A protein surface that mixes greasy side chains, charges and exposed backbone poses an awkward chemical problem: a binder has to cover the nonpolar parts without stranding polar groups that were content in water. The site considered here, on a protein-tyrosine-phosphatase from Gammaproteobacteria, was such a surface, built largely from loops. The binder was a 65-residue helical miniprotein. All complexes were modelled, and the binding outcomes were predicted from those models rather than measured.

Target sequence: MFNNILIVCVGNICRSPSAEVILKELLPNKDISSAGIHAVVGADIESNAANQLNIHGHPYNTHQATQLTEELAARAELILVMEKKHQQILMQKYPSASGKIMLLGKWNCDEDIPDPYKKDTVAFEHAYNQINKHCALWADKIK

Starting binder sequence: MYTIEEIEGMNEEELSELLAELMKQGKGITADDIYDVIKEGFYEEDYEDYVDKLRRFLIKYLFNN

Here is the predicted structure of the unmutated complex.
């Protein structure tokens, strides 16, 4: 059912690229990508986020932060966002896509995943743990 | 190039595309600039206030105001 999944955060350098890596591992037969509401276009995964992926044994290659567009939103069958505020903004920006915009944290009490950018290692570790858990719950739901 | 009047008339999608274009040009917009706009803009209660903050950032960046 959901074969084209788009994961969205703001900058597309911390949260959504991490979720993309993890969810691709869990759902290798699906088309999974990520983008940013206001992407740091062309940037690689932020170094602390990449370190969390490496520590936990997830393969990391290169990433190029990608700006979310109406075309990407329209093509996606499921759009997974980090925070309730992101969901609200995207539903207003892309009203026709509002029915497919859901929280990554939906299956754990609609939990927001706070932005770890410019915070300490503990913040990045916490964000990784939340993302890893939420990706696992989503994979169980959409297999 | 765009005038101030043209930017003031842009909707959020047009503003986001302009921001992305400026990022591709690689001159002077940093990750910190993006995250500063986001911090001040995304927690506005009104979507139009959010869009206005994005607009003001781009005008300031392009015209040093």

The first mutant carried L19Q, in the binder's second helix. What Leu19 touched could not be said, because the starting design had no reliable placement on the target. Predicted binding was stronger, and this mutant became the current lead. Gln19 formed a hydrogen bond to the backbone of the target's Val41. An amide can pair with an exposed peptide group as leucine cannot, which probably helped settle the binder in one position.

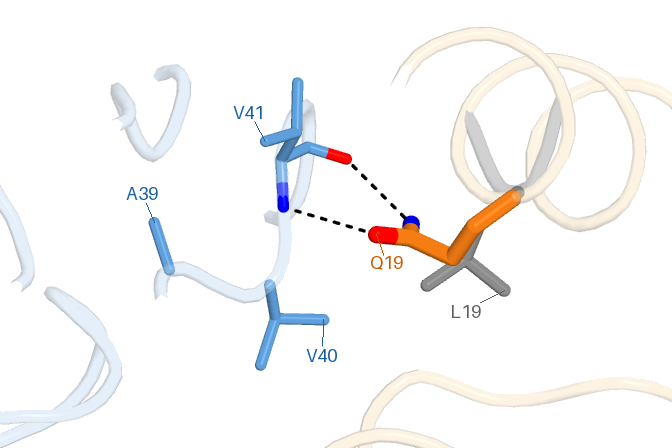
L19Q near target Ala39, Val40 and Val41, with the old binder laid onto the new pose, the old side chain gray, the new one orange and target residues blue. In every panel, a dashed line is a polar contact in that particular model; the text goes by what most predictions agree on, which may be fewer bonds.

D32E lengthened an acidic side chain in the binder's third helix, where Asp32 made side-chain and backbone hydrogen bonds with the target's Tyr117. Predicted affinity was essentially unchanged, and the swap was not kept. Glu32 retained the backbone bond and reached target Lys118, packing against it and forming a salt bridge, while binder Asp36 picked up a hydrogen bond to Tyr117. One set of polar contacts seemed to have been traded for another of similar worth.

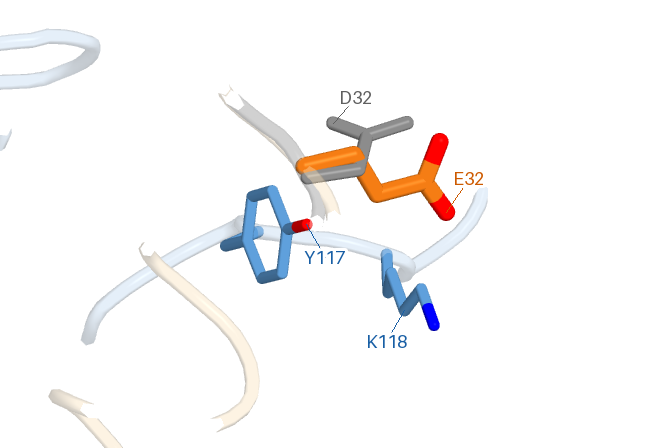
D32E with target Tyr117 and Lys118.

In the fourth helix, Y50K replaced a tyrosine that rested against the target's His38. The mutant was predicted to bind more tightly and took over as the current lead, now L19Q+Y50K. Lys50 still lay against His38, so the ring was dispensable. Elsewhere, binder Tyr47 gained a hydrogen bond to the backbone of target Ile37, and binder Tyr35 and Lys39 settled against target Asp115 and Tyr117, respectively. Lys39 gave up a salt bridge with Asp115, and binder Ile38 left target Val40. The flexible lysine may have let its neighbors seat themselves better.

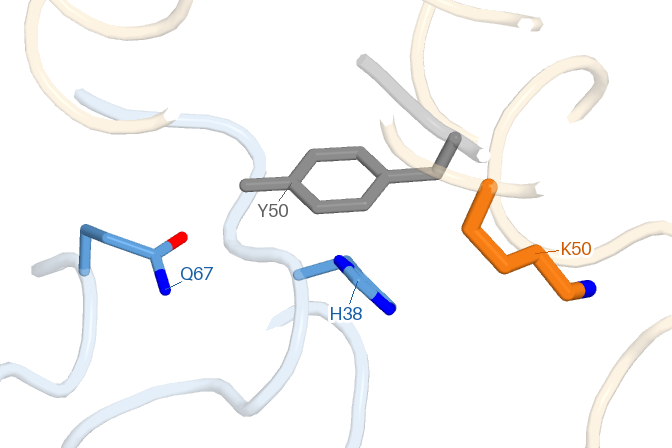
Y50K with target His38 and Gln67.

I34V trimmed one carbon from Ile34, a third-helix residue in contact with the target's Val40. Predicted affinity fell sharply. Val34 still touched Val40, but the three contacts that had arrived with Y50K disappeared, and binder Lys39 returned to its salt bridge with target Asp115. The extra carbon perhaps acted as a spacer that held the helix correctly against the target, although the local contact alone did not explain so large an effect.

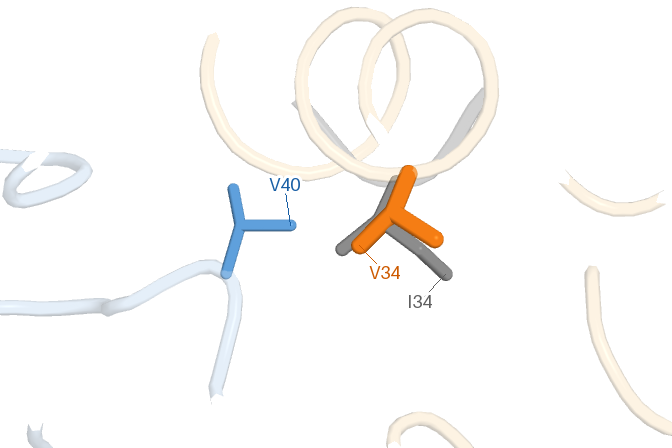
I34V with target Val40.

D32N removed the charge from binder Asp32, which in the current lead was hydrogen-bonded to target Tyr117. The swap was predicted to diminish binding. Asn32 leaned on Tyr117 and made a backbone hydrogen bond with it, binder Asp36 also bonded to that tyrosine, and binder Lys39 shifted from Tyr117 to Asp115. Since glutamate had been tolerated and asparagine was not, negative charge probably mattered here, plausibly because target Lys118 was nearby.

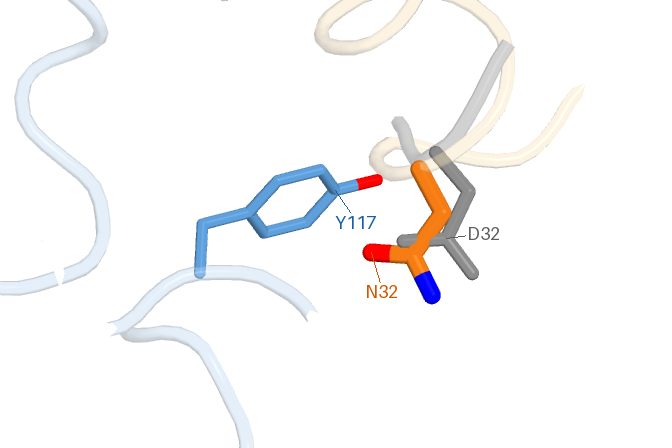
D32N with target Tyr117.

Next door, A31Y put a large aromatic side chain in place of binder Ala31, which only grazed the target's Val40 and Ala43. Predicted binding was much weaker, and the model no longer settled on a trustworthy complex. Light contact need not mean spare room: the alanine probably sat where the two proteins came too close to admit a ring.

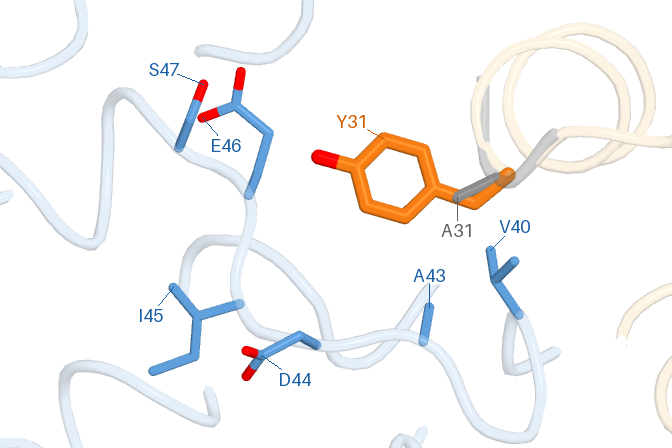
A31Y with target residues including Val40, Ala43 and Asp44.

A31F replaced the same alanine, with its glancing contacts to Val40 and Ala43, by a ring without a hydroxyl. This mutant was also predicted to bind far more weakly, and its position on the target was uncertain. The shared result pointed to bulk, rather than tyrosine's polar tip, as the likely problem.

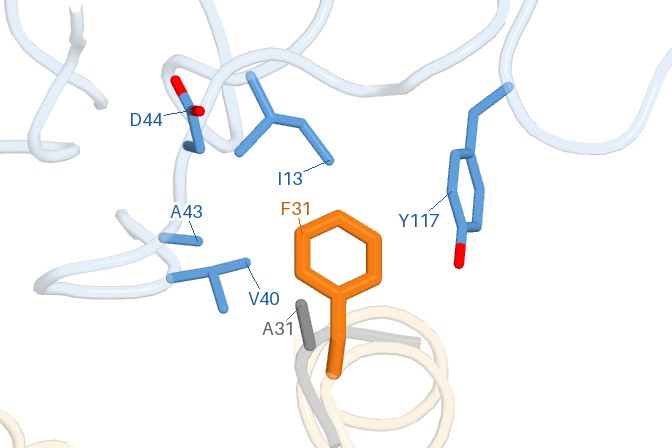
A31F with target residues including Ile13, Val40 and Tyr117.

Y35L changed a well-surrounded residue in the third helix. Binder Tyr35 nestled against the target's Gly11, Ile13, Val40, Asp115 and Tyr117, and hydrogen-bonded to Asp115. Predicted affinity dropped steeply, leaving no dependable binding arrangement. Leucine is hydrophobic but shorter, and it has neither a flat face nor a hydrogen-bonding group, so it presumably could not tie these loops together. The swap did not separate the value of the ring from that of the hydroxyl.

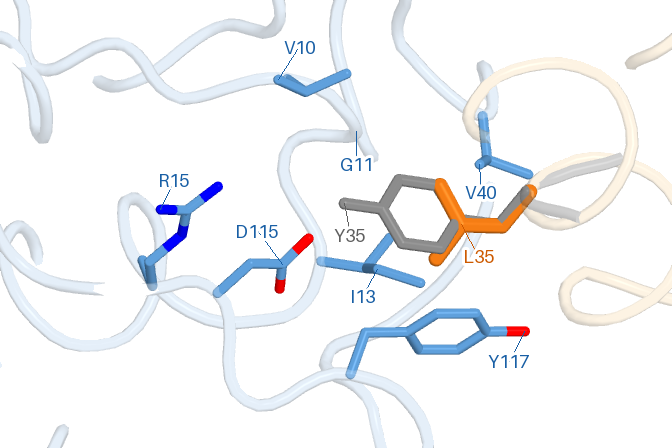
Y35L with target residues including Gly11, Ile13, Val40, Asp115 and Tyr117.

E45Q neutralized Glu45, which lay in the binder loop between the third and fourth helices and had no persistent contact with the target. The swap was predicted to diminish binding greatly. Gln45 made no lasting contact either, yet binder Tyr47 lost both its packing and its hydrogen bond with target Ile37, and binder Lys39 moved from Tyr117 to Asp115. The glutamate may have helped shape the loop leading to Tyr47, but the contacts gave no direct explanation.

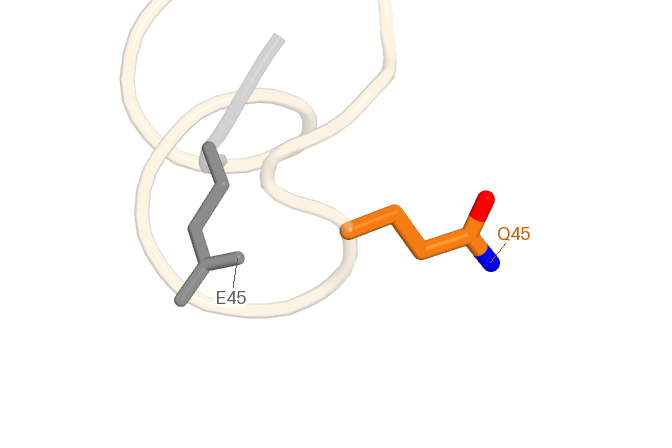
E45Q, with the old binder laid onto the new pose and no target residue close enough to be drawn.

Q19L restored the original leucine in place of Gln19, which lay against target Val40 and bonded to the backbone of Val41. Predicted binding was far weaker. Leu19 found no stable partner, binder Met23 came away from Val40, and binder Tyr35 lost its packing against Asp115. Binder Asp36 and Lys39 made new polar contacts with target Tyr117 and Asp115, evidently without compensating. Even beside two valines, a hydrogen-bonding side chain appeared more useful than a greasy one.

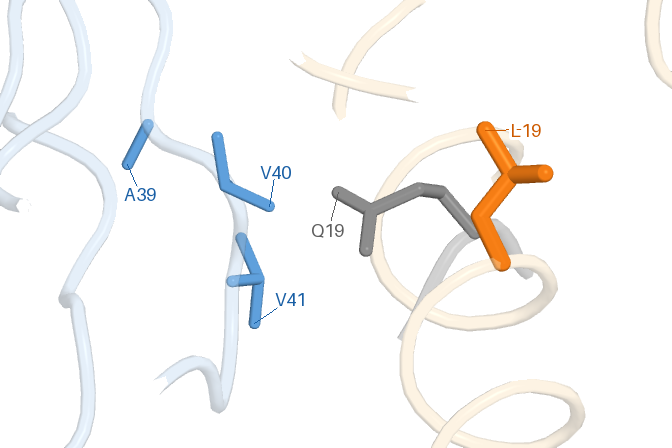
Q19L with target Ala39, Val40 and Val41.

K39R kept the positive charge at a third-helix position where Lys39 lay along the target's Tyr117. The mutant was predicted to bind more weakly. Arg39 preserved that contact and added a salt bridge with target Asp115, but binder Tyr35 no longer packed against the same aspartate. The broader guanidinium group may have crowded the tyrosine, in which case the new salt bridge cost more than it brought.

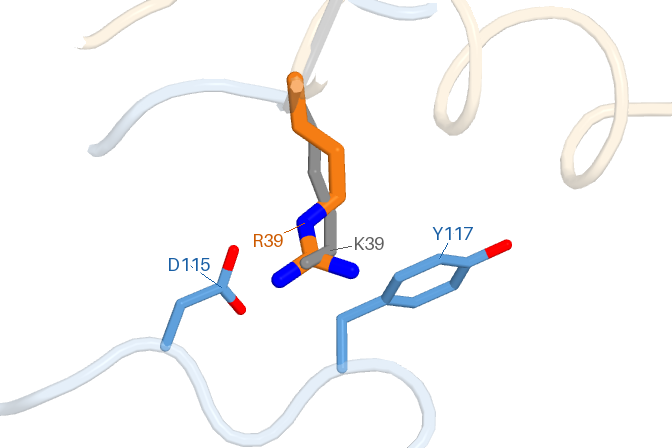
K39R with target Asp115 and Tyr117.

Y47E introduced an acid into the fourth helix, where binder Tyr47 contacted the target's Ile37, His38 and Lys93 and hydrogen-bonded to the Ile37 backbone. Predicted affinity fell a long way. Glu47 managed only a hydrogen bond to His38, with no salt bridge to Lys93, and binder Tyr35 and Lys39 lost their packing against target Asp115 and Tyr117. A carboxylate can neither cover a surface as a ring does nor donate a hydrogen bond, and both shortcomings probably counted.

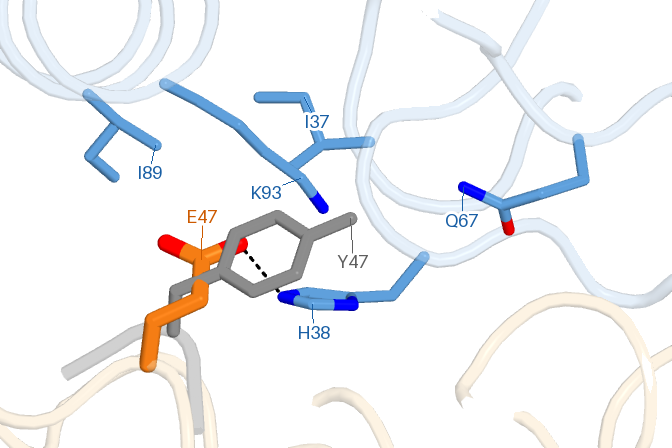
Y47E with target residues including Ile37, His38 and Lys93.

Q19S placed a small polar residue where binder Gln19 reached target Val40 and the Val41 backbone. This swap was predicted to diminish binding markedly. Ser19 held no steady contact, and binder Met23 slipped off target Ala43. Polarity alone seemed insufficient, most likely because serine was too short to span the gap.

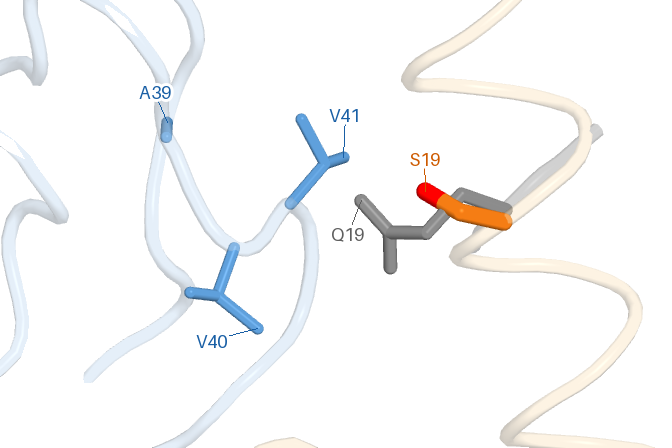
Q19S with target Ala39, Val40 and Val41.

Q19T offered a hydroxyl and a methyl group in exchange for the same glutamine and its contacts with Val40 and Val41. Predicted binding was again much weaker, and no convincing docked arrangement remained. Threonine is short, and its branched side chain also suits helices poorly. Together, leucine, serine and threonine suggested that this position needed both length and a polar tip.

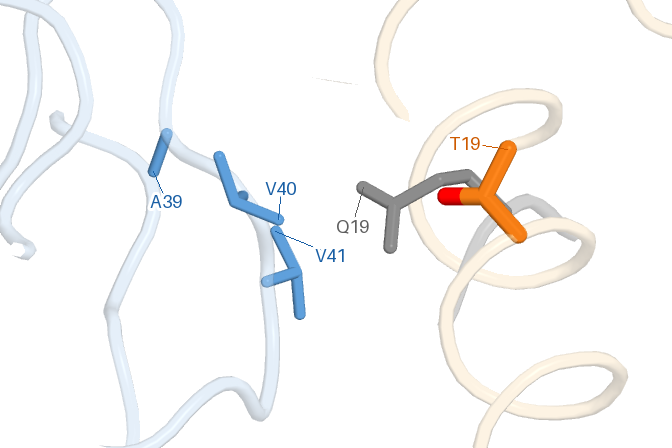
Q19T with target Ala39, Val40 and Val41.

Y47D put a shorter acid in place of binder Tyr47, the ring that spanned target Ile37, His38 and Lys93. The mutant was predicted to bind more weakly, though the loss was smaller than with glutamate. Asp47 had no consistent contact with the target. Binder Lys50 gained a hydrogen bond to target His38, binder Ile38 touched Val40 again, and binder Lys39 moved from Tyr117 to Asp115. These adjustments may have softened the loss, but neither acid seemed able to stand in for tyrosine.

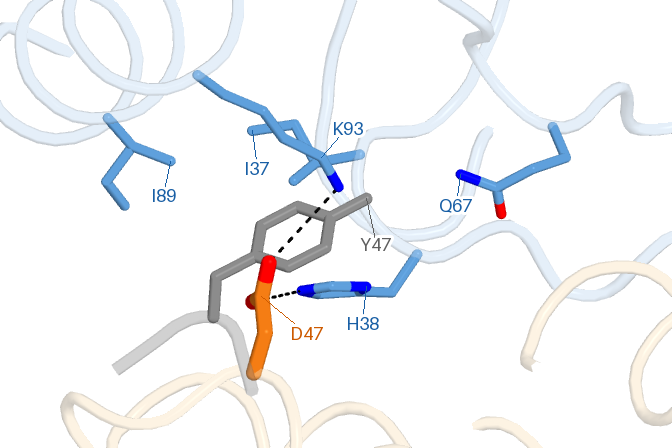
Y47D with target residues including Ile37, His38 and Lys93.

I38H changed the third helix's Ile38, which rested against the target residue that happened to share its number, His38. The swap was predicted to boost binding greatly, and the mutant became the current lead. The binder's new histidine kept that packing and added a hydrogen bond to the backbone of target Ala39. Binder Ser16 and Gln19 also closed onto target Gln67 and Val41, respectively, and binder Lys39 formed its salt bridge with Asp115. That bridge had appeared in several mutants with weaker predicted binding, so it was unlikely to explain the gain. More probably, the imidazole suited a spot that called for both packing and a backbone partner.

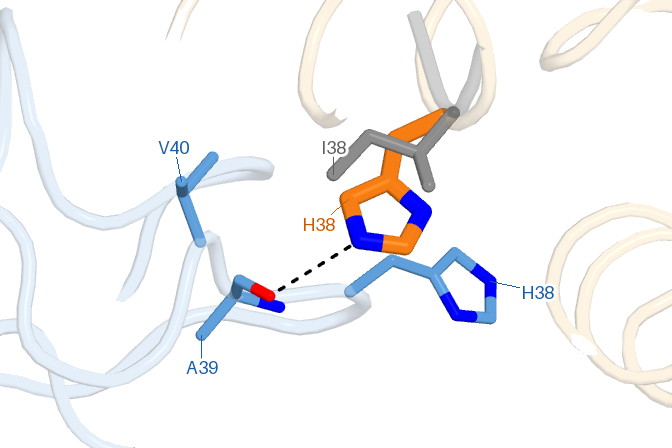
I38H with target His38, Ala39 and Val40.

The best design overall was L19Q+Y50K+I38H. It had a confidently modelled interface and was predicted to bind far more tightly than the starting binder.

Final binder sequence: MYTIEEIEGMNEEELSELQAELMKQGKGITADDIYDVHKEGFYEEDYEDKVDKLRRFLIKYLFNN

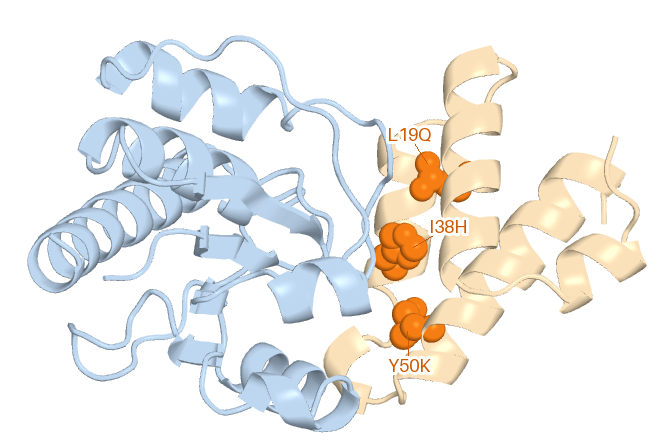
The whole final complex, with the target pale blue, the binder pale orange and the side chains that differ from the start shown as orange spheres.

Above all, the predictions favored side chains that packed against the target's Ile37-to-Val41 loop while hydrogen-bonding to its backbone. Binder Gln19 did so at Val41, binder His38 at Ala39 and binder Tyr47 at Ile37. Binder Tyr35 played a similar double role among the target's Gly11, Ile13, Asp115 and Tyr117. Around these anchors, the models preferred isoleucine at binder position 34, a small residue at 31, an acid at 32, glutamate at 45 and lysine at both 39 and 50. Binder Glu12, Met23, Asp36, Phe42 and Tyr43 also contributed contacts, but their preferences went untested.

The predictions argued against rings at binder position 31, short or purely greasy residues at 19, loss of the tyrosines at 35 and 47, and removal of the charge at 32 or 45. Even the conservative I34V and K39R were disfavored, and an added salt bridge was no guide to predicted affinity. What this site rewarded in the models was a side chain that fitted the surface and also brought a polar group within reach of its partner.